Scientist: The target is a DUF465 domain-containing protein from Robiginitomaculaceae: MSDDHSSDLPNVANDEAAEPSREELEALLEKLRLEHRRVDLEIDALIETGVSDVLKIRRMKKIKLSMKDQIVYLENQLTPDIIA

The starting nanobody, numbered sequentially along its chain, is: EVQLLESGGGEVQPGGSLRLSCAASGFTVDDTELSWYRQAPGKQREWVSTIIIFDITVYAESVKGRFTISRDNAKNTLYLQMSSLRAEDTAVYYCAKGPDPDPDGPVEIFNYDYWGQGTLVTVKP

A model of the two together, with the target as the first chain:
Amino acid sequence: MSDDHSSDLPNVANDEAAEPSREELEALLEKLRLEHRRVDLEIDALIETGVSDVLKIRRMKKIKLSMKDQIVYLENQLTPDIIA
Amino acid sequence: EVQLLESGGGEVQPGGSLRLSCAASGFTVDDTELSWYRQAPGKQREWVSTIIIFDITVYAESVKGRFTISRDNAKNTLYLQMSSLRAEDTAVYYCAKGPDPDPDGPVEIFNYDYWGQGTLVTVKP
Repeated sequence: MSDDHSSDLPNVANDEAAEPSREELEALLEKLRLEHRRVDLEIDALIETGVSDVLKIRRMKKIKLSMKDQIVYLENQLTPDIIA
Repeated sequence: EVQLLESGGGEVQPGGSLRLSCAASGFTVDDTELSWYRQAPGKQREWVSTIIIFDITVYAESVKGRFTISRDNAKNTLYLQMSSLRAEDTAVYYCAKGPDPDPDGPVEIFNYDYWGQGTLVTVKP
């Protein structure tokens, strides 16, 4: 183990700076919603043109479901508990 | 075994550029939540940027427009391209990995299971 005597601690900071702000979470949520819609439209286009193989479409559908799960997670984190 | 190894730190002049790398092993960076954090001496650790599924990115306001997070799935490596560097960007930079996707489990974002050891960036005064 190397001796990093420059590791002065403690880092007794509150954790506010360690995590994204509410505004940064809202920005991420908006980007996720936009990309979810774009992935949805891309899947539809691939099916309609008949160009892509079935495995590619299935992977994109799996990605779309995962994005939806992340959207729900962020919506729950950002929803006021009591009074909207 | 999940491991993250940062590299690419060094000394740079104000206004300069650096690219940090985070080589990953034990998982694929594809579609995994990955983030950069930094910690200056005597200060609390600060979130810098996150990349999630479909390469959606988000940045701390202090670095927006100057830093770019990206990944190369073929090399299984996360990057942070830093430009217009300032003295306040001096810090040890860490990469962090979110939990593996679990189709049956709950989804959490900004919760990290694994951290690298860090790479030092020094912007000369």

Colleague: Every structure and effect here is predicted, and none comes from measurement.

Scientist: The first trial is Ile109→Leu in CDR3, where isoleucine rests against the target's Gln70, Tyr73 and Leu74. What happens to binding?

Colleague: Predicted binding improves greatly. Leucine keeps those neighbours and adds a backbone hydrogen bond to Tyr73. Branching farther from the backbone may let it settle better against this helix. This variant becomes the parent sequence, on which the next substitution is made.

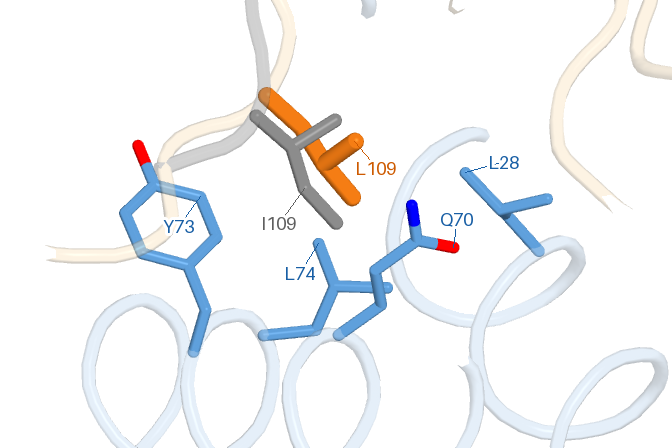
Ile109→Leu, with the old side chain gray, the new one orange, and target Leu28, Gln70, Tyr73 and Leu74 blue. Only one of the repeated predictions is pictured each time, with dashes for its possible hydrogen bonds; only those that persist from model to model count as bonds in the text.

Scientist: Asp113 in CDR3 has no lasting target contact. Is the target bound less tightly after Asp113→Pro?

Colleague: No, more tightly in the prediction, so Pro113 joins the parent sequence. It makes no lasting contact either, though the binder's framework Trp47 gains a hydrogen bond between its backbone and that of target Ala18. Proline may act indirectly by restricting the loop's shape.

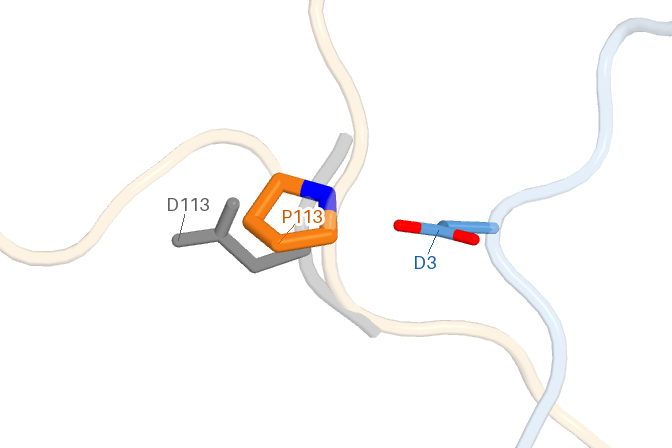
Asp113→Pro with target Asp3, the old binder superimposed on the new pose.

Scientist: Val58 in CDR2 touches target Glu24 and Leu28. How does Val58→Phe affect complex formation?

Colleague: It is predicted to be disfavoured, so valine stays. Phenylalanine keeps only Leu28, while binder Ile52 loses target Leu28 and binder Phe54 loses target Met67. The ring probably crowds CDR2 out of its close fit.

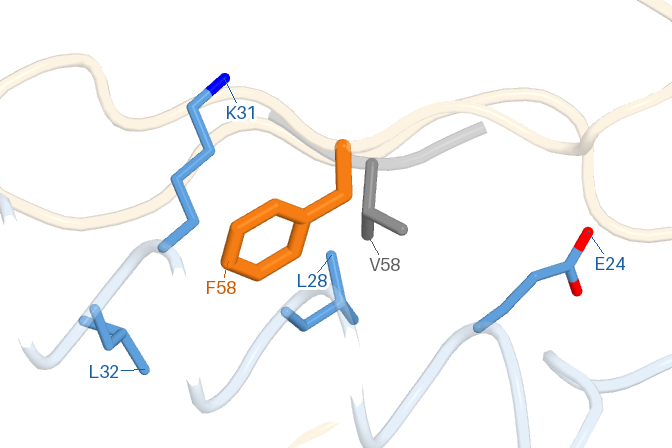
Val58→Phe with target Glu24, Leu28, Lys31 and Leu32.

Scientist: Glu108 in CDR3 lies against target Tyr73. Briefly, Glu108→Val and binding?

Colleague: Little predicted effect, and glutamate stays. Valine also touches Tyr73, suggesting that this contact needs no negative charge.

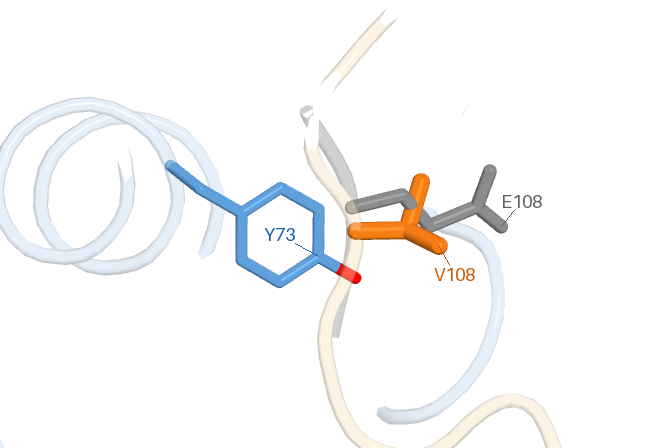
Glu108→Val with target Tyr73.

Scientist: Binder Leu109 contacts target Gln70, Tyr73 and Leu74. Does Leu109→Phe loosen or tighten binding?

Colleague: It loosens predicted binding considerably, so leucine remains. Phenylalanine keeps those neighbours and reaches target Leu32, but the backbone hydrogen bond to Tyr73 disappears and binder Val58 loses target Leu28. The ring seems too bulky to fit without disturbing its surroundings.

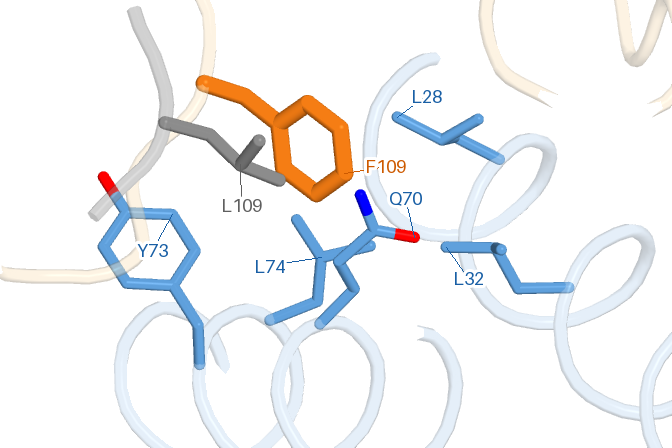
Leu109→Phe with target Leu28, Leu32, Gln70, Tyr73 and Leu74.

Scientist: Back at binder Glu108, beside target Tyr73, what is the prediction for Glu108→Phe?

Colleague: Complex formation is predicted to be strongly disfavoured, and the substitution is dropped. Phenylalanine still touches Tyr73, while binder Trp47 loses its backbone bond to target Ala18. A large ring might disturb CDR3, but the contacts hardly explain so large a setback.

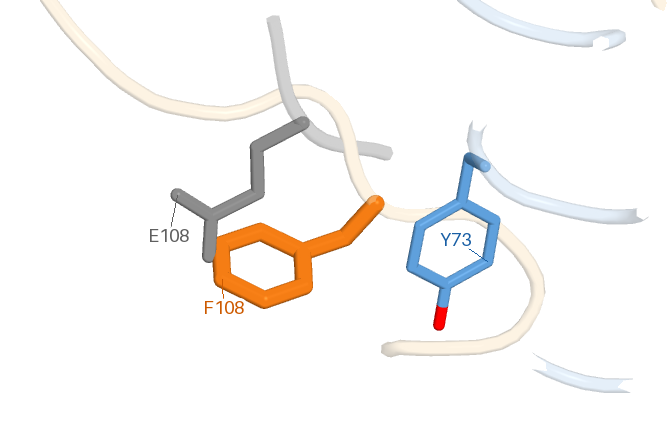
Glu108→Phe with target Tyr73.

Scientist: Tyr112 in CDR3 makes no consistent contact with the target. What does Tyr112→Leu do to binding?

Colleague: Predicted binding is about the same, and tyrosine stays. Leucine finds no consistent partner either. The bond from binder Trp47 to target Ala18 disappears here too, which suggests that it matters little by itself.

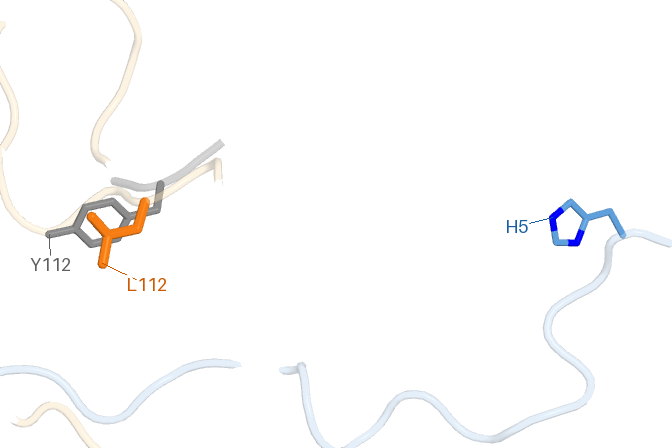
Tyr112→Leu with target His5.

Scientist: Ile53 in CDR2 sits against target Ile63. Is the target held less tightly after Ile53→Ser?

Colleague: Yes, far less tightly in the prediction, so isoleucine is retained. Serine only grazes target Ile63 and Met67, and binder Ile52 loses target Leu28. A small polar group probably cannot cover this hydrophobic stretch of helix.

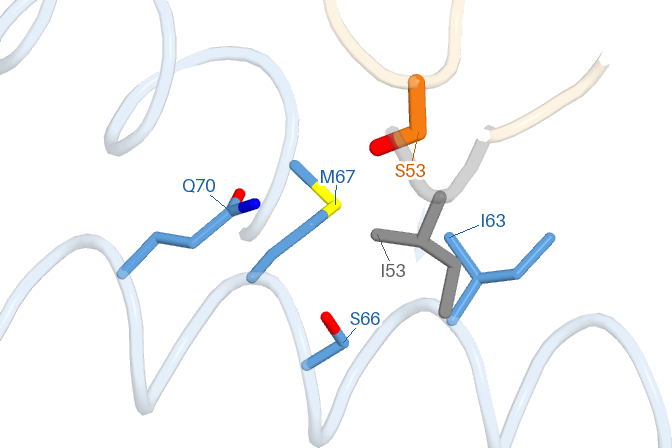
Ile53→Ser with target Ile63, Ser66, Met67 and Gln70.

Scientist: Phe110 in CDR3 nestles against target Pro20, Leu25 and Leu28. How does complex formation fare with Phe110→Lys?

Colleague: It is predicted to be heavily disfavoured, and phenylalanine stays. The variant cannot be placed reliably on the target, so its contacts are unknown. Putting a charge into that nonpolar patch would presumably be costly.

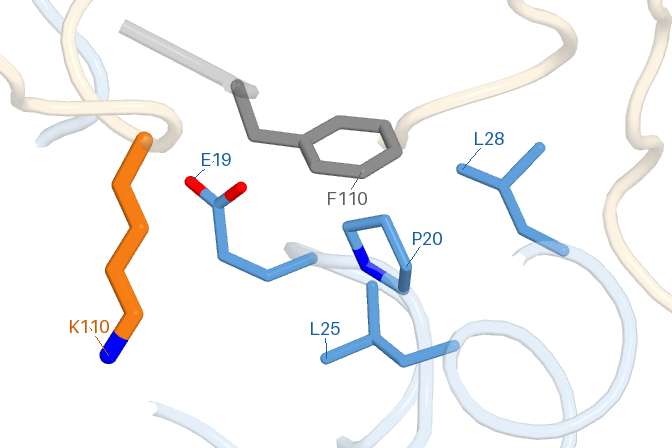
Phe110→Lys with target Glu19, Pro20, Leu25 and Leu28, the variant superimposed on the earlier design's pose.

Scientist: Val107 in CDR3 touches target Asp69 and Gln70. Briefly, Val107→Pro and binding?

Colleague: No appreciable change is predicted, so valine remains. Proline meets the same residues, suggesting that either compact side chain serves and that the loop tolerates a constraint here.

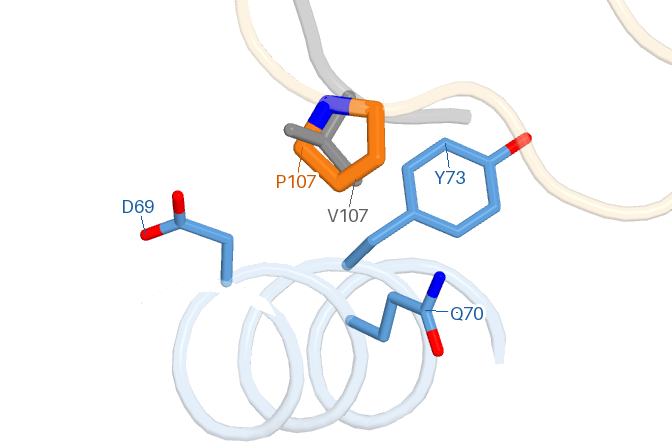
Val107→Pro with target Asp69, Gln70 and Tyr73.

Scientist: Returning to binder Phe110, against target Pro20, Leu25 and Leu28, is binding tighter or looser after Phe110→Thr?

Colleague: Much looser, as modelled, and the parent sequence is unchanged. Threonine merely brushes target Glu19, Pro20 and Leu25, while contact with target Met67 passes from binder Phe54 to Ile53. Since uncharged threonine also fares badly, losing the large hydrophobic ring is the likely problem it shares with lysine.

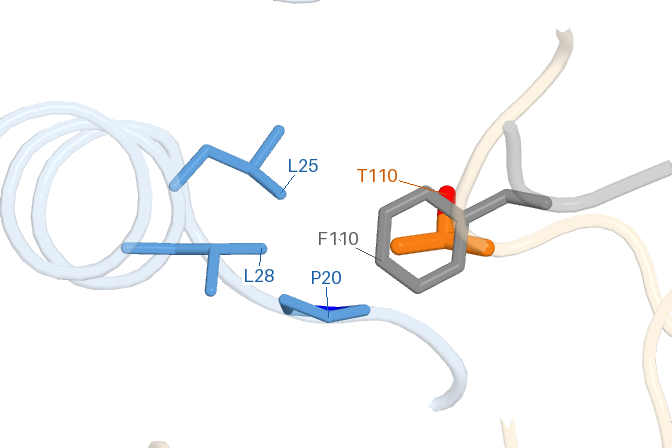
Phe110→Thr with target Pro20, Leu25 and Leu28.

Scientist: Binder Pro113 has no stable target partner. What is expected of Pro113→Phe?

Colleague: Complex formation is predicted to be disfavoured, so proline stays. Phenylalanine makes only glancing contact with target Leu9, which does not explain the result. Proline's advantage over both aspartate and phenylalanine fits a role in shaping the loop.

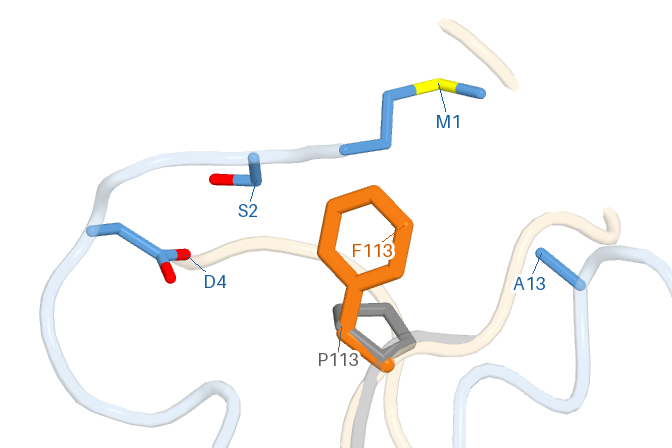
Pro113→Phe with target Met1, Ser2, Asp4 and Ala13, the old binder superimposed on the new pose.

Scientist: Phe54 in CDR2 lies against target Val39, Ile63 and Met67. What does Phe54→Asn do to binding?

Colleague: It improves predicted binding, and Asn54 enters the parent sequence. Asparagine gives up those hydrophobic contacts to lie against target Glu35 and hydrogen-bond with it. A polar side chain may suit the neighbourhood of this charged residue better than a bulky ring does.

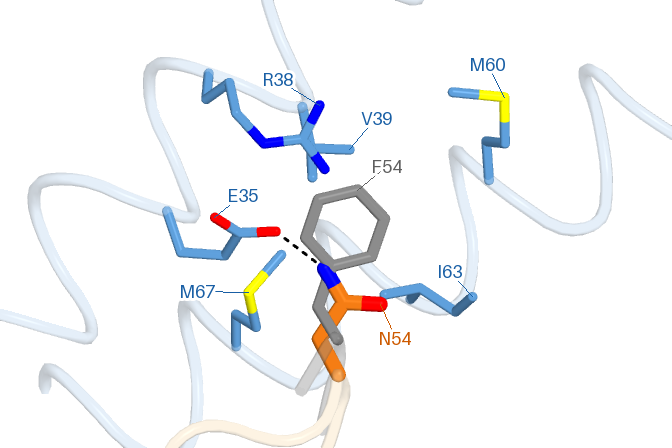
Phe54→Asn with target Glu35, Arg38, Val39, Met60, Ile63 and Met67.

Scientist: With binder Asn54 now bonded to target Glu35, is the target bound less tightly after Asn54→Ser?

Colleague: No, about equally tightly in the prediction, and asparagine stays. Serine touches Glu35 without the hydrogen bond, so that bond is unlikely to be the main source of asparagine's advantage over phenylalanine.

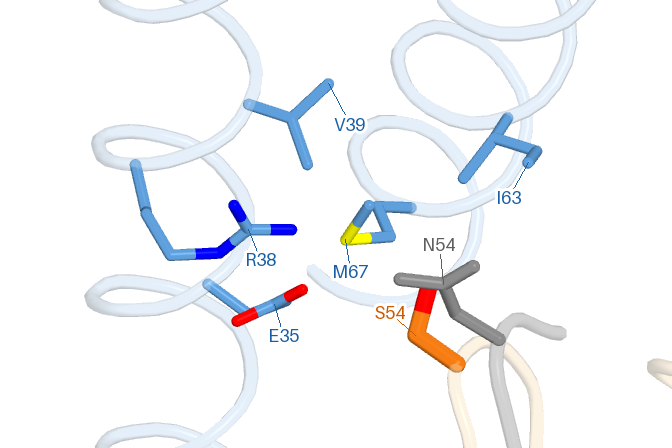
Asn54→Ser with target Glu35, Arg38, Val39, Ile63 and Met67.

Scientist: Binder Glu108 still rests on target Tyr73. How does Glu108→Gln affect complex formation?

Colleague: It is predicted to be essentially unaffected, so glutamate remains. Glutamine preserves the Tyr73 contact and, like valine, suggests that the charge is dispensable.

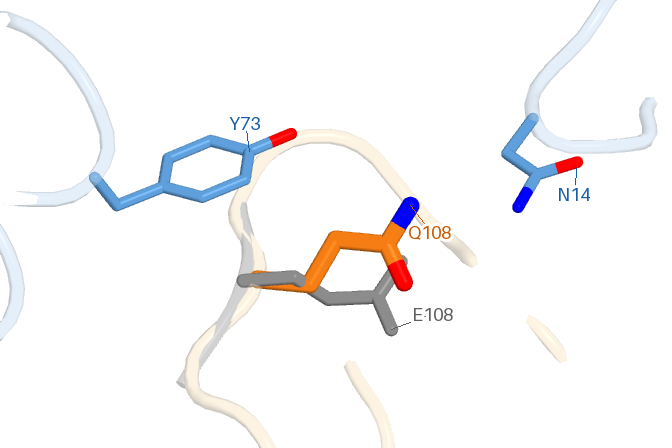
Glu108→Gln with target Asn14 and Tyr73, the old binder superimposed on the new pose.

Scientist: Again at binder Asn54, the partner of target Glu35, what about Asn54→Gln and binding?

Colleague: Predicted binding hardly changes, and asparagine is retained. Glutamine keeps the Glu35 contact and hydrogen bond and reaches target Ile63 and Met67, while binder Trp47 gains a backbone bond to target Ala17. The longer side chain's flexibility may offset the added contacts.

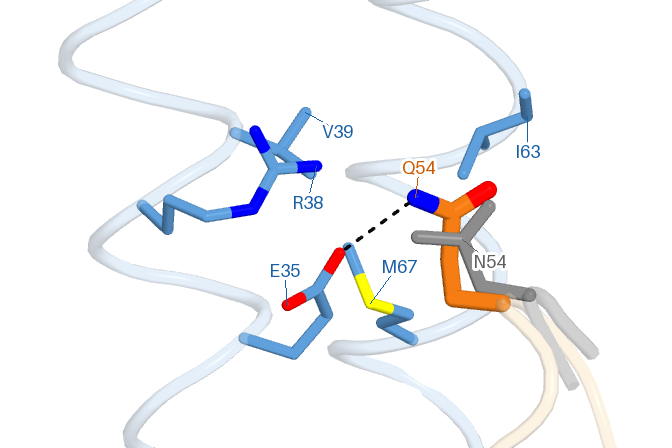
Asn54→Gln with target Glu35, Arg38, Val39, Ile63 and Met67.

Scientist: Binder Ile53 now contacts both Ile63 and Met67 of the target. Is binding less tight after Ile53→Pro?

Colleague: Yes, it is predicted to be far weaker, so isoleucine stays. Proline leaves both residues and just skims target Gln70, and binder Ile52 loses target Leu28. As with serine, lost hydrophobic coverage is the likely cause, and proline may also distort CDR2.

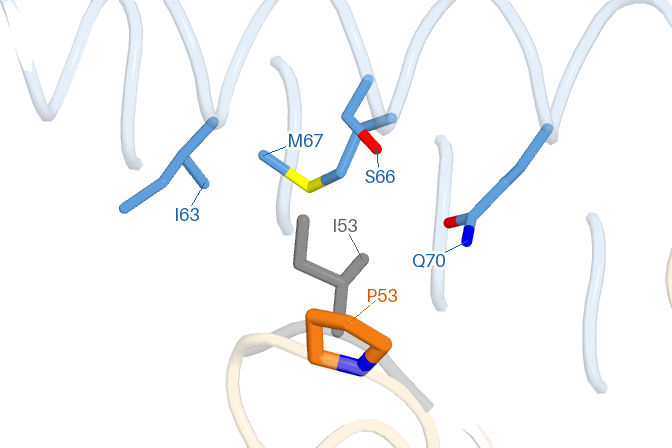
Ile53→Pro with target Ile63, Ser66, Met67 and Gln70.

Scientist: Which design ranks best overall?

Colleague: The one carrying Phe54→Asn, Ile109→Leu and Asp113→Pro. Its predicted binding is far better than the starting nanobody's, and its interface is modelled with confidence. Its sequence is: EVQLLESGGGEVQPGGSLRLSCAASGFTVDDTELSWYRQAPGKQREWVSTIIINDITVYAESVKGRFTISRDNAKNTLYLQMSSLRAEDTAVYYCAKGPDPDPDGPVELFNYPYWGQGTLVTVKP

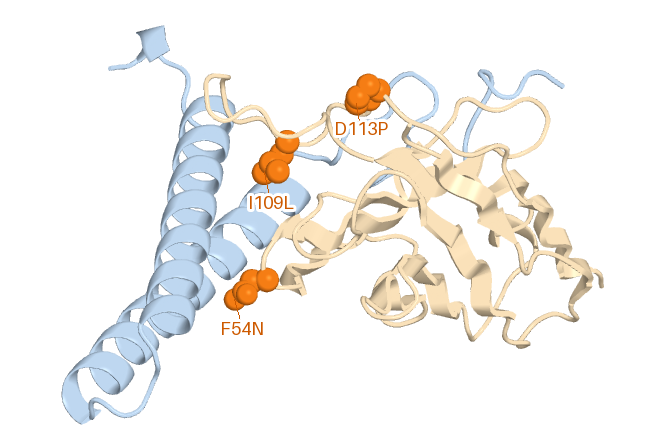
The whole final complex, with the target pale blue, the binder pale orange, and side chains that differ from the start as orange spheres.

Scientist: What does this target want from a binder?

Colleague: The predictions favour well-fitted hydrophobic side chains in CDR2 and CDR3. These are Ile53 against target Ile63 and Met67, Val58 against target Glu24 and Leu28, Leu109 against target Gln70, Tyr73 and Leu74, and Phe110 against target Pro20, Leu25 and Leu28. Binder Trp47, Ile52, Ile56, Thr57 and Glu61 also line the interface, but their preferences are untested.

At binder position 54, beside target Glu35, the predictions favour a polar residue, with asparagine, serine and glutamine about equal. They also favour proline at 113, perhaps for loop shape. There is latitude for proline at 107, valine or glutamine at 108, and leucine at 112. They argue against phenylalanine at 54, 58, 108, 109 or 113, serine or proline at 53, and lysine or threonine at 110.